# Editing a minibinder against PhnG

The target is the phosphonate C-P lyase system protein PhnG from Rhizobium album.

Target sequence: MTPRSAVPEAEDRRDWMGVLARAPLDLLRASVEGRRPEARRLVGPEVGRIQLRATAPVTGTPFHLGEATVTRCVVEIDGRHGYAVVLGSDAERAELAAVLDALLQDPHRHATLAAELLEPAAAAITERRRRKAGAAQATAAHFFTAARTP

Starting minibinder: MSLEEKYVDLLNGLAAGDKDSLSLAKDLVIEIIEDMDMSKEDKLNFLENVESEVKFFLKFYKNYEESLSIIEKGLEIVKSQ

Predicted complex (target, then binder):
Amino acid sequence: MTPRSAVPEAEDRRDWMGVLARAPLDLLRASVEGRRPEARRLVGPEVGRIQLRATAPVTGTPFHLGEATVTRCVVEIDGRHGYAVVLGSDAERAELAAVLDALLQDPHRHATLAAELLEPAAAAITERRRRKAGAAQATAAHFFTAARTP
Amino acid sequence: MSLEEKYVDLLNGLAAGDKDSLSLAKDLVIEIIEDMDMSKEDKLNFLENVESEVKFFLKFYKNYEESLSIIEKGLEIVKSQ
């Protein structure tokens, strides 16, 4: 695991963007209270579609060939761009994630947000994946485990 | 990890400017090219959607050129199948 510096780096940003995309919504909401300078929306939040392969089994419902929705948002706060793409049709999550991405890039806010938002969110994501793996024998996938994915 | 999660991770990596975004792009493109259940049309549609999204958001991305080149190369390979 790479030691974390006081100044955010691109590898750290990729990691927290993944956490933000998957974090509990209530935690995202709580993390912007009292910390949000005015954000300017540059893109969205807006819903888009992506084509997926047809891998879902037939279940008796109408066939829907492999489409999923994503929601994207870009904001600007104090000259920094916050960017989010999240799965689903979730404008609030996308905007909150974009705002928090921008705030996390601010070295004056970063350490507090990492401790109060990123750490509990990563733990919640890990616990959610553990519960799913235990119920279905599925391979556990952890965003902030001790191992890094390339 | 699902294909849609890999897509999201790639886009977020490009926005972050993380140079591991190239590895994400390579892995995604290889997975699509080698998929034995997807038709050629499905592979093209997926990679064209990826290419379009990256091109639309270029001004918000950093270190994207090699990743975009890999995606475009993947499209050429699938078109030739």

Every structure and outcome here is a computational prediction, and none has been measured.

## The target's strands and R22

Problem: V8, in the binder's first helix, packs against the target's strand residues V85 and L87. What does V8Q do?

Solution: The mutant is a far poorer predicted binder, with no reliable placement on the target. A polar amide probably suits this greasy patch badly. The starting design remains the incumbent, the best so far, and edits are kept only when a mutant displaces it.

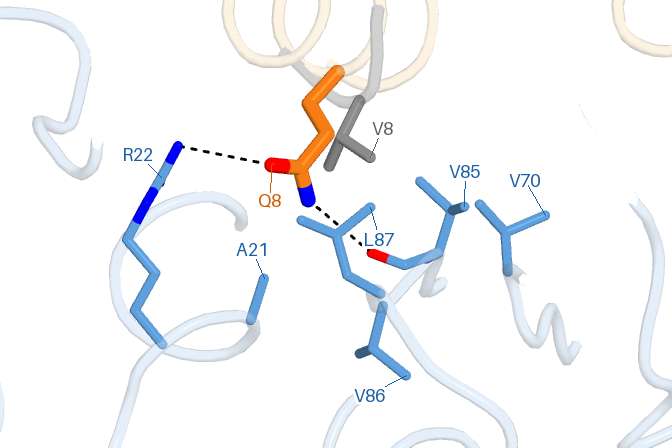
V8Q near the target's V85 and L87, with the old side chain gray, the new one orange and target residues blue. In every panel, a dashed line is a polar contact in that particular model; the description keeps to bonds found in a majority of the models.

Problem: Next door, the binder's D9 forms a salt bridge with the target's R22. How does D9Q, which removes the charge, compare?

Solution: Predicted binding is essentially unchanged, so the incumbent stays. Q9 finds no lasting partner, which suggests that the salt bridge contributes little.

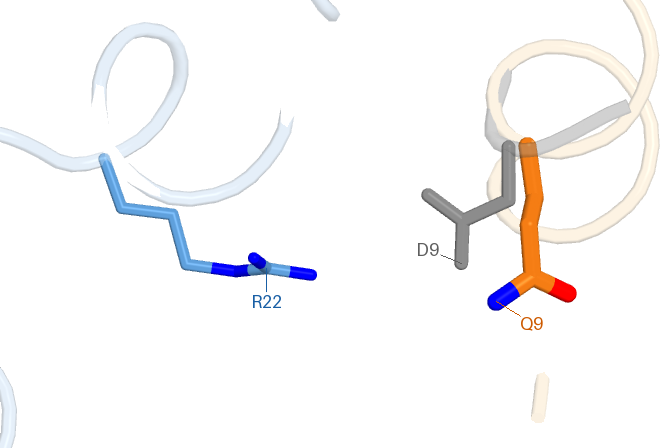
D9Q beside the target's R22.

Problem: F46, in the binder's third helix, rests on the target's loop residue L52. What follows from F46T?

Solution: This mutant is expected to be a much weaker binder. T46 still touches L52, and it also meets the target's Q51 and hydrogen bonds to its backbone. That apparently cannot replace a large aromatic ring, which may support the binder's own fold too.

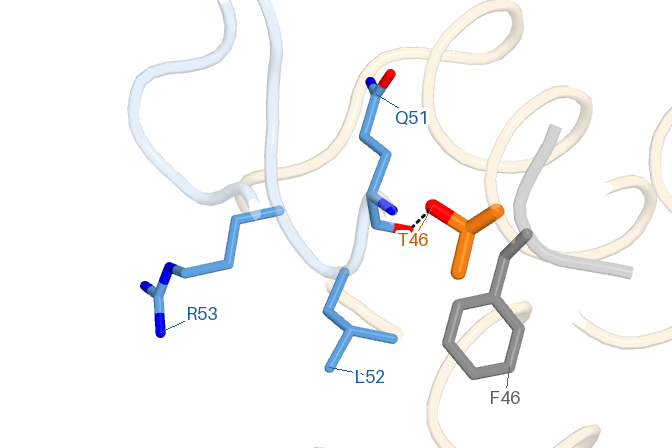
F46T with the target's Q51, L52 and R53.

Problem: Further along that helix, the binder's E53 pairs with R72 on a target strand. What happens with E53Q, similar in shape but neutral?

Solution: The result is a much poorer predicted binder with no dependable pose. Unlike the charge at position 9, this one seems essential, perhaps because it balances an arginine lying beside the hydrophobic contacts.

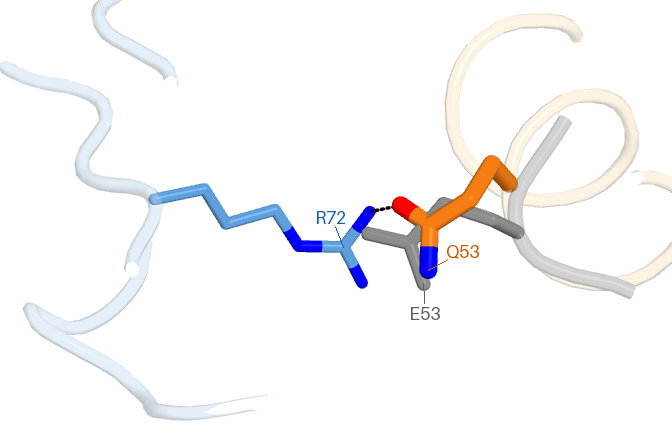
E53Q beside the target's R72.

Problem: Y7, in the binder's first helix, lies against the target's I50. How does Y7E fare?

Solution: Far weaker binding is expected, and the model cannot settle on a complex. The likely cost is exchanging a broad ring for a negative charge next to a nonpolar side chain.

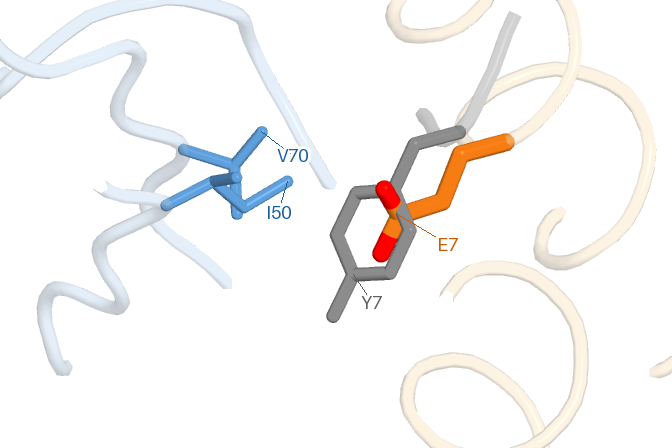
Y7E near the target's I50 and V70.

Problem: F60, in the loop after the binder's third helix, contacts the target's L42, V43, V74 and H81. What does the hydrophobic swap F60M bring?

Solution: It makes a far poorer predicted binder, whose position is uncertain. Hydrophobicity alone appears insufficient here: flexible methionine may not cover the patch as a flat, rigid ring does.

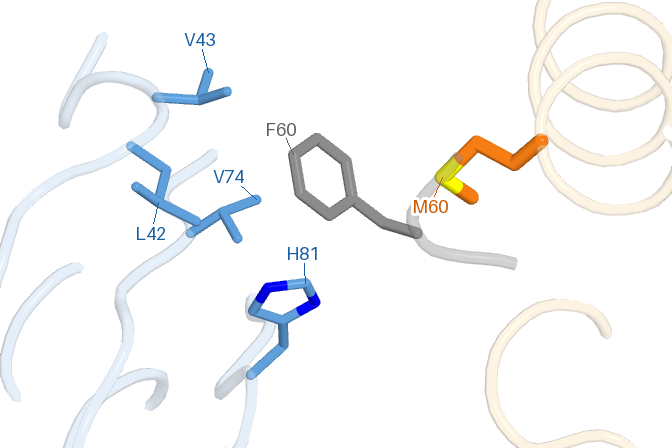
F60M, overlaid on the earlier design's pose, among the target's L42, V43, V74 and H81.

Problem: Back at the binder's Y7, which leans on the target's I50, what is the effect of the uncharged edit Y7N?

Solution: The mutant is expected to be a weaker binder, though the drop is smaller than with glutamate. N7 keeps the contact with I50, while the binder's D18 loses its packing against the target's E11 and R14. A neutral amide is probably easier to accommodate than a charge, but it offers less surface than tyrosine.

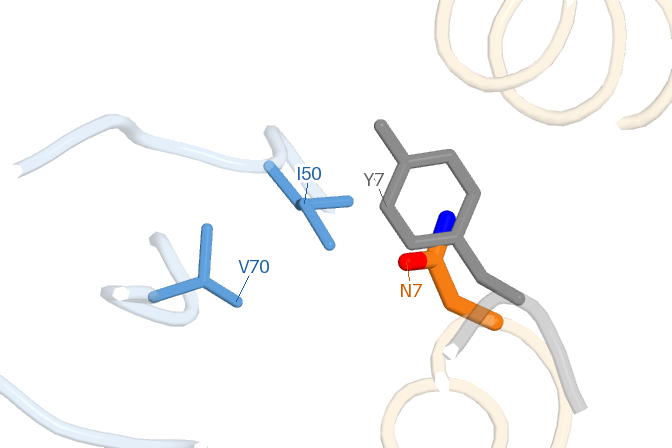
Y7N with the target's I50 and V70.

## From the target's Q51 to M17

Problem: N49, in the binder's third helix, only grazes the target's I50 and Q51. What comes of N49S?

Solution: This is a better predicted binder, and it becomes the incumbent. S49 hydrogen bonds to the backbone of Q51, and the binder's L3 gains contact with the target's R53, although the binder's D18 and D20 lose their salt bridges to the target's R14. The shorter side chain may let the helix sit more comfortably against the strand.

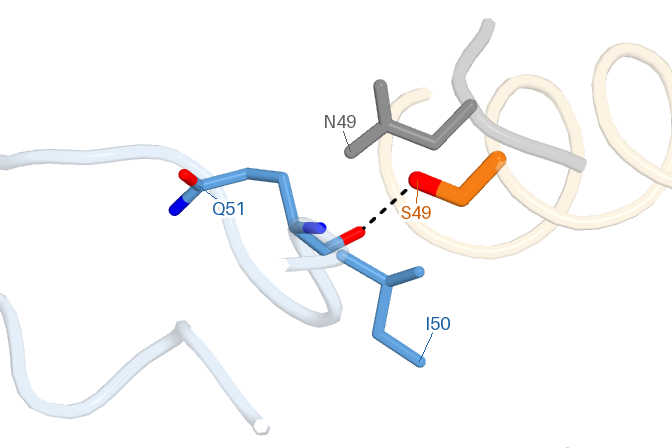
N49S beside the target's I50 and Q51.

Problem: N12, in the binder's first helix, touches M17 on a target helix. How does N12I compare with the incumbent?

Solution: Stronger binding is expected, so the new incumbent carries N49S/N12I. I12 packs against both M17 and the target's R14, and the binder's Y7 now reaches the target's V70. Isoleucine plausibly matches methionine and the aliphatic stem of arginine better than an amide does.

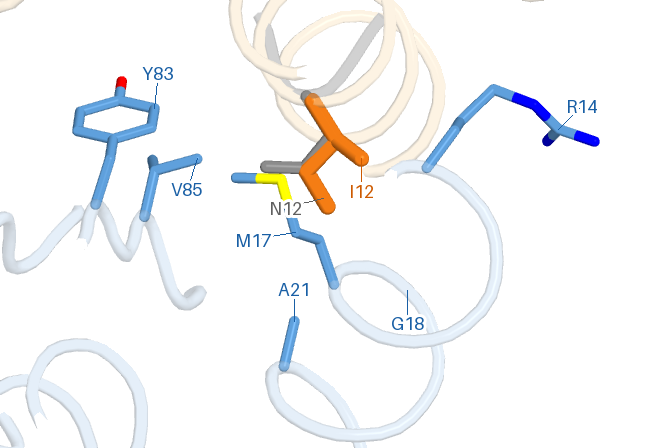
N12I near the target's R14, M17, Y83 and V85.

Problem: The binder's V8 sits on the target's V85 and L87, F46 on its L52, and F57 on its V43, R72, V74 and Y83. What does V8K/F46D/F57Y do?

Solution: The mutant is a far poorer predicted binder and has no trustworthy pose. Charges replace nonpolar side chains at positions 8 and 46, both already sensitive to polar edits. That could explain the loss, and leaves the effect of F57Y unknown.

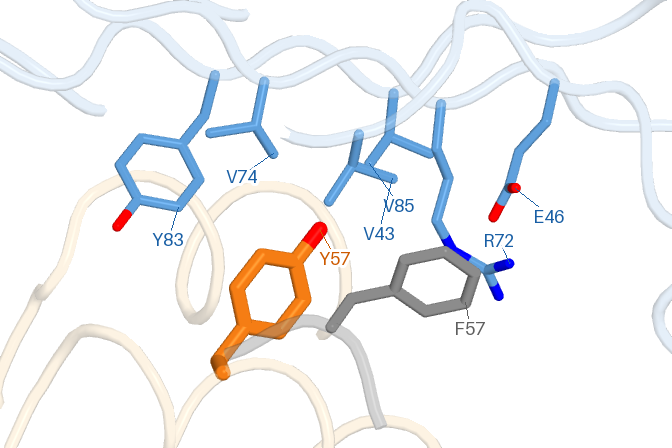
F57Y near the target's V43, R72, V74 and Y83.

## Around the target's R14

Problem: A16, at the end of the binder's first helix, lies against the target's R13 and R14. What happens with A16R?

Solution: A much weaker binder is expected. The new arginine packs on the target's W16 and M17 and forms a salt bridge with its D101, but the binder's I12 and S21 lose contact with R14. A long, positive side chain probably fits badly beside the target's arginines and shifts the binder.

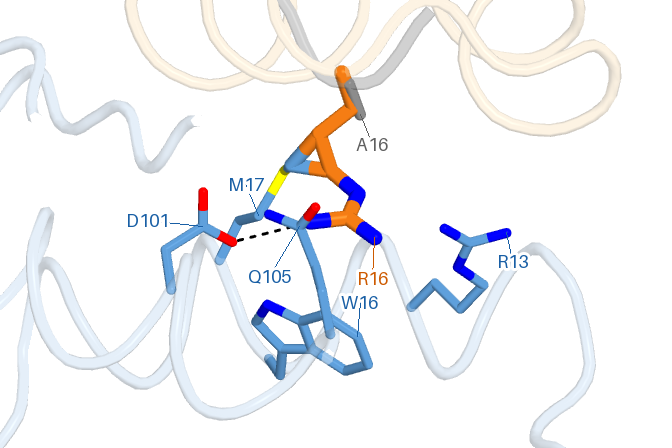
A16R with the target's R13, W16, M17 and D101, the old binder overlaid on the new pose.

Problem: The binder's A16 touches the target's R13 and R14, L24 in its second helix also meets R14, and F46 rests on the target's L52. How does A16V/L24E/F46L fare?

Solution: Together these edits give a much poorer predicted binder. V16 contacts the target's A10 and R14, and E24 forms a salt bridge with R14, but L46 no longer holds on to the target. Losing the ring is a plausible cause, given F46T, although crowding at position 16 or the new glutamate could contribute.

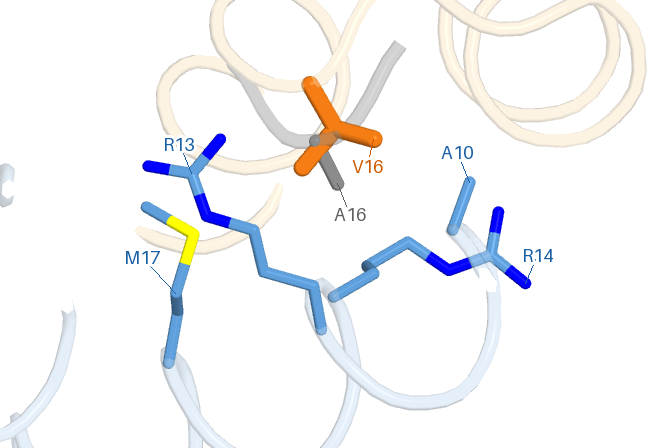
A16V near the target's A10, R13, R14 and M17.

Problem: In the incumbent, S21 of the binder's second helix touches the target's R14. What is the effect of S21E?

Solution: The mutant is expected to be a weaker binder. E21 ends up against the target's E11 instead of pairing with R14, and repulsion between the glutamates is the likely penalty.

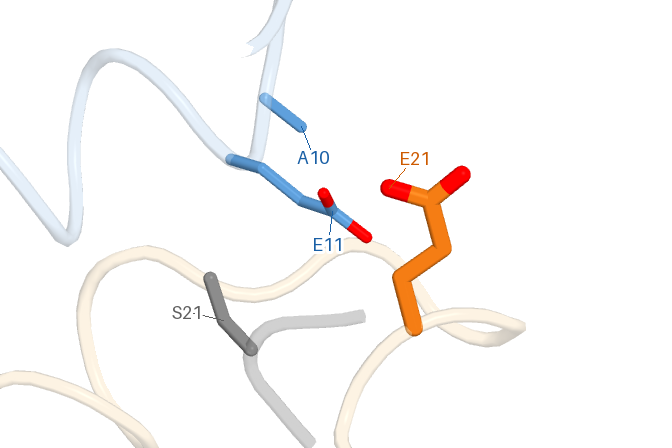
S21E with the target's A10 and E11, the old binder overlaid on the new pose.

Problem: The binder's G13 just brushes the target's R14. Its D42, in the third helix, forms a salt bridge with the target's R53 and a hydrogen bond to the backbone of A54, while its loop residue Y61 packs on the target's Y83. What does G13D/D42E/Y61M bring?

Solution: A better predicted binder emerges, and all three edits join the incumbent. D13 packs against R14, and M61 reaches the target's H81 as well as Y83. E42 keeps the hydrogen bond and still touches R53, without the salt bridge, while the binder's S49 loses its hydrogen bond. Added packing may explain the gain, but no single edit can take the credit.

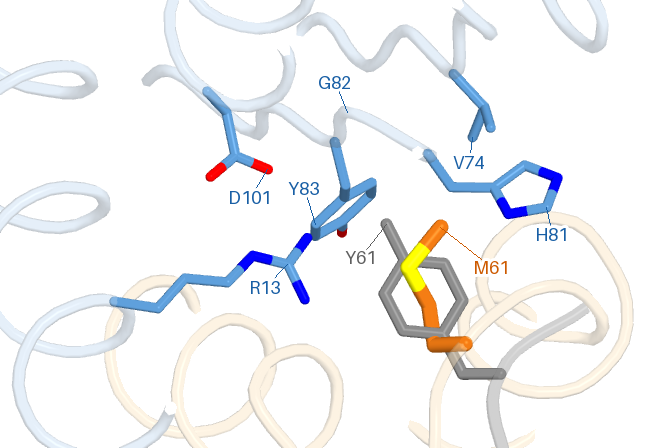
Y61M near the target's V74, H81 and Y83.

## The binder's first two helices and their neighbors

Problem: In the binder's first helix, L3 contacts the target's L52 and R53, Y7 its I50 and V70, and D9 its R22. How does L3K/Y7I/D9A compare?

Solution: It is a poorer predicted binder. K3 retains only L52, I7 touches I50 and L52 but leaves V70, and A9 has no stable partner. Since D9Q made little difference, suspicion falls on the lost tyrosine or on placing lysine near R53.

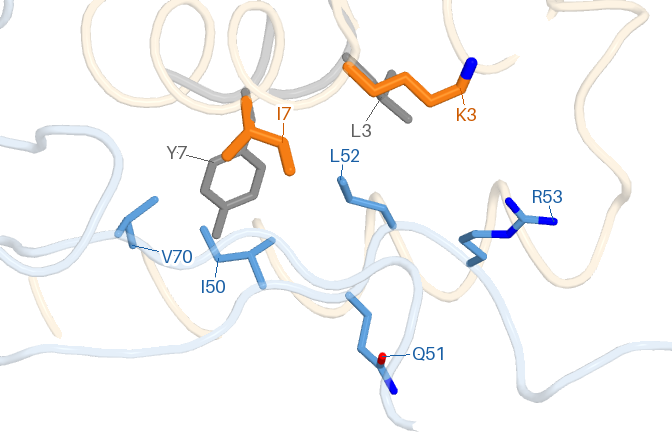
Y7I and L3K with the target's I50, L52, R53 and V70.

Problem: L28, in the binder's second helix, makes no consistent contact with the target. What does L28D do?

Solution: The mutant is expected to bind about as well as the incumbent, and the edit is not kept. D28 also lacks a steady partner, and contacts elsewhere come and go. The position probably lies outside the working interface.

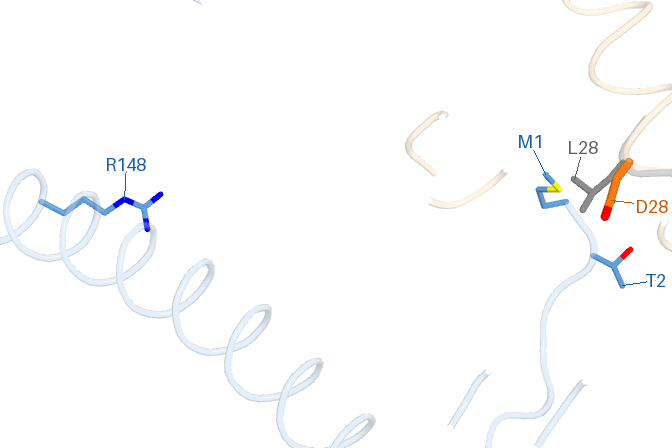
L28D with the target's M1, T2 and R148.

Problem: The binder's I12 packs on the target's R14 and M17, its loop residue D18 skims the target's A10 and E11, and its F56 rests on the target's V43. What follows from I12A/D18S/F56E?

Solution: Much weaker binding is expected, and no convincing complex forms in the model. Trimming I12 removes a side chain that helped earlier, and F56E puts a charge by a valine. Either could be responsible, and the role of D18S is unresolved.

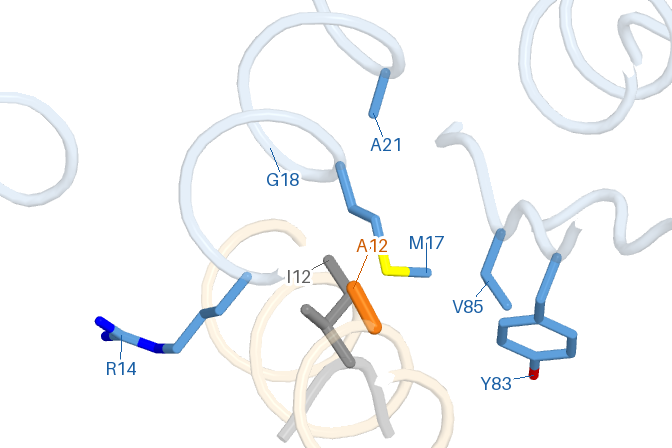
I12A near the target's R14, M17, Y83 and V85.

Problem: Along the binder's first helix, E4 contacts the target's L52, A68 and L87, Y7 its I50 and V70, and L11 its V85. What happens with E4L/Y7F/L11Y?

Solution: The mutant is a far poorer predicted binder that cannot be placed with confidence. Tyrosine may be too bulky at position 11, or the lost polar groups at 4 and 7 may matter. With the edits combined and no pose to inspect, the cause stays open.

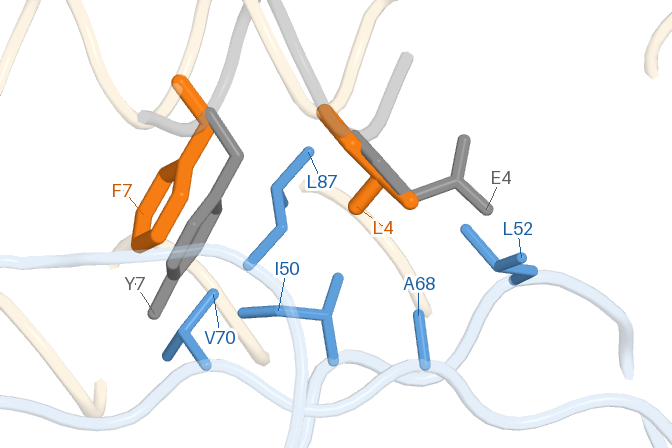
E4L and Y7F near the target's I50, L52, A68, V70 and L87.

## What PhnG wants from a binder

The best design overall carries N12I/G13D/D42E/N49S/Y61M. It is a far better predicted binder than the starting design, and its interface is modelled with confidence.

Final sequence: MSLEEKYVDLLIDLAAGDKDSLSLAKDLVIEIIEDMDMSKEEKLNFLESVESEVKFFLKFMKNYEESLSIIEKGLEIVKSQ

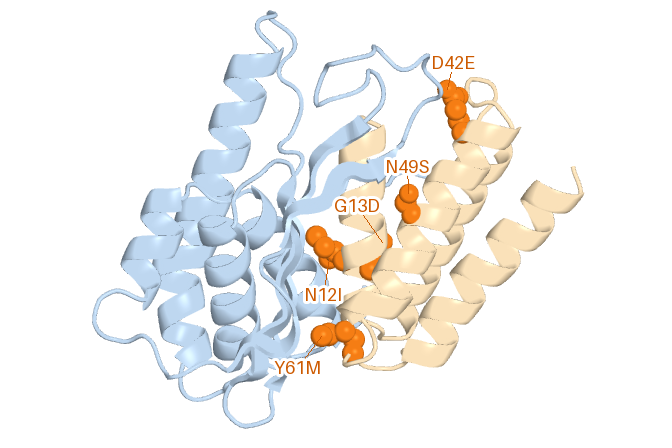
The final complex, with the target pale blue, the binder pale orange and the side chains that differ from the start as orange spheres.

The predictions favor well-fitted nonpolar cover for the target's strands and adjoining loop: the binder's V8 on V85 and L87, Y7 on I50 and V70, F46 on L52, and F60 on L42, V74 and H81. The binder's L11, F56 and F57 extend that surface, though none was edited alone. Among the charges, they favor keeping the binder's E53 opposite the target's R72, whereas D9 looks dispensable.

At the edges, the predictions prefer serine at binder position 49, isoleucine at 12 against the target's M17, and a small alanine at 16. The binder's D13, E42 and M61 are supported only as a group.

They disfavor polar or charged replacements on the nonpolar patches, giving up the rings at binder positions 7, 46 and 60, arginine at 16, and an acid at 21 near the target's E11. A new hydrogen bond or salt bridge does not appear to make up for disturbed packing.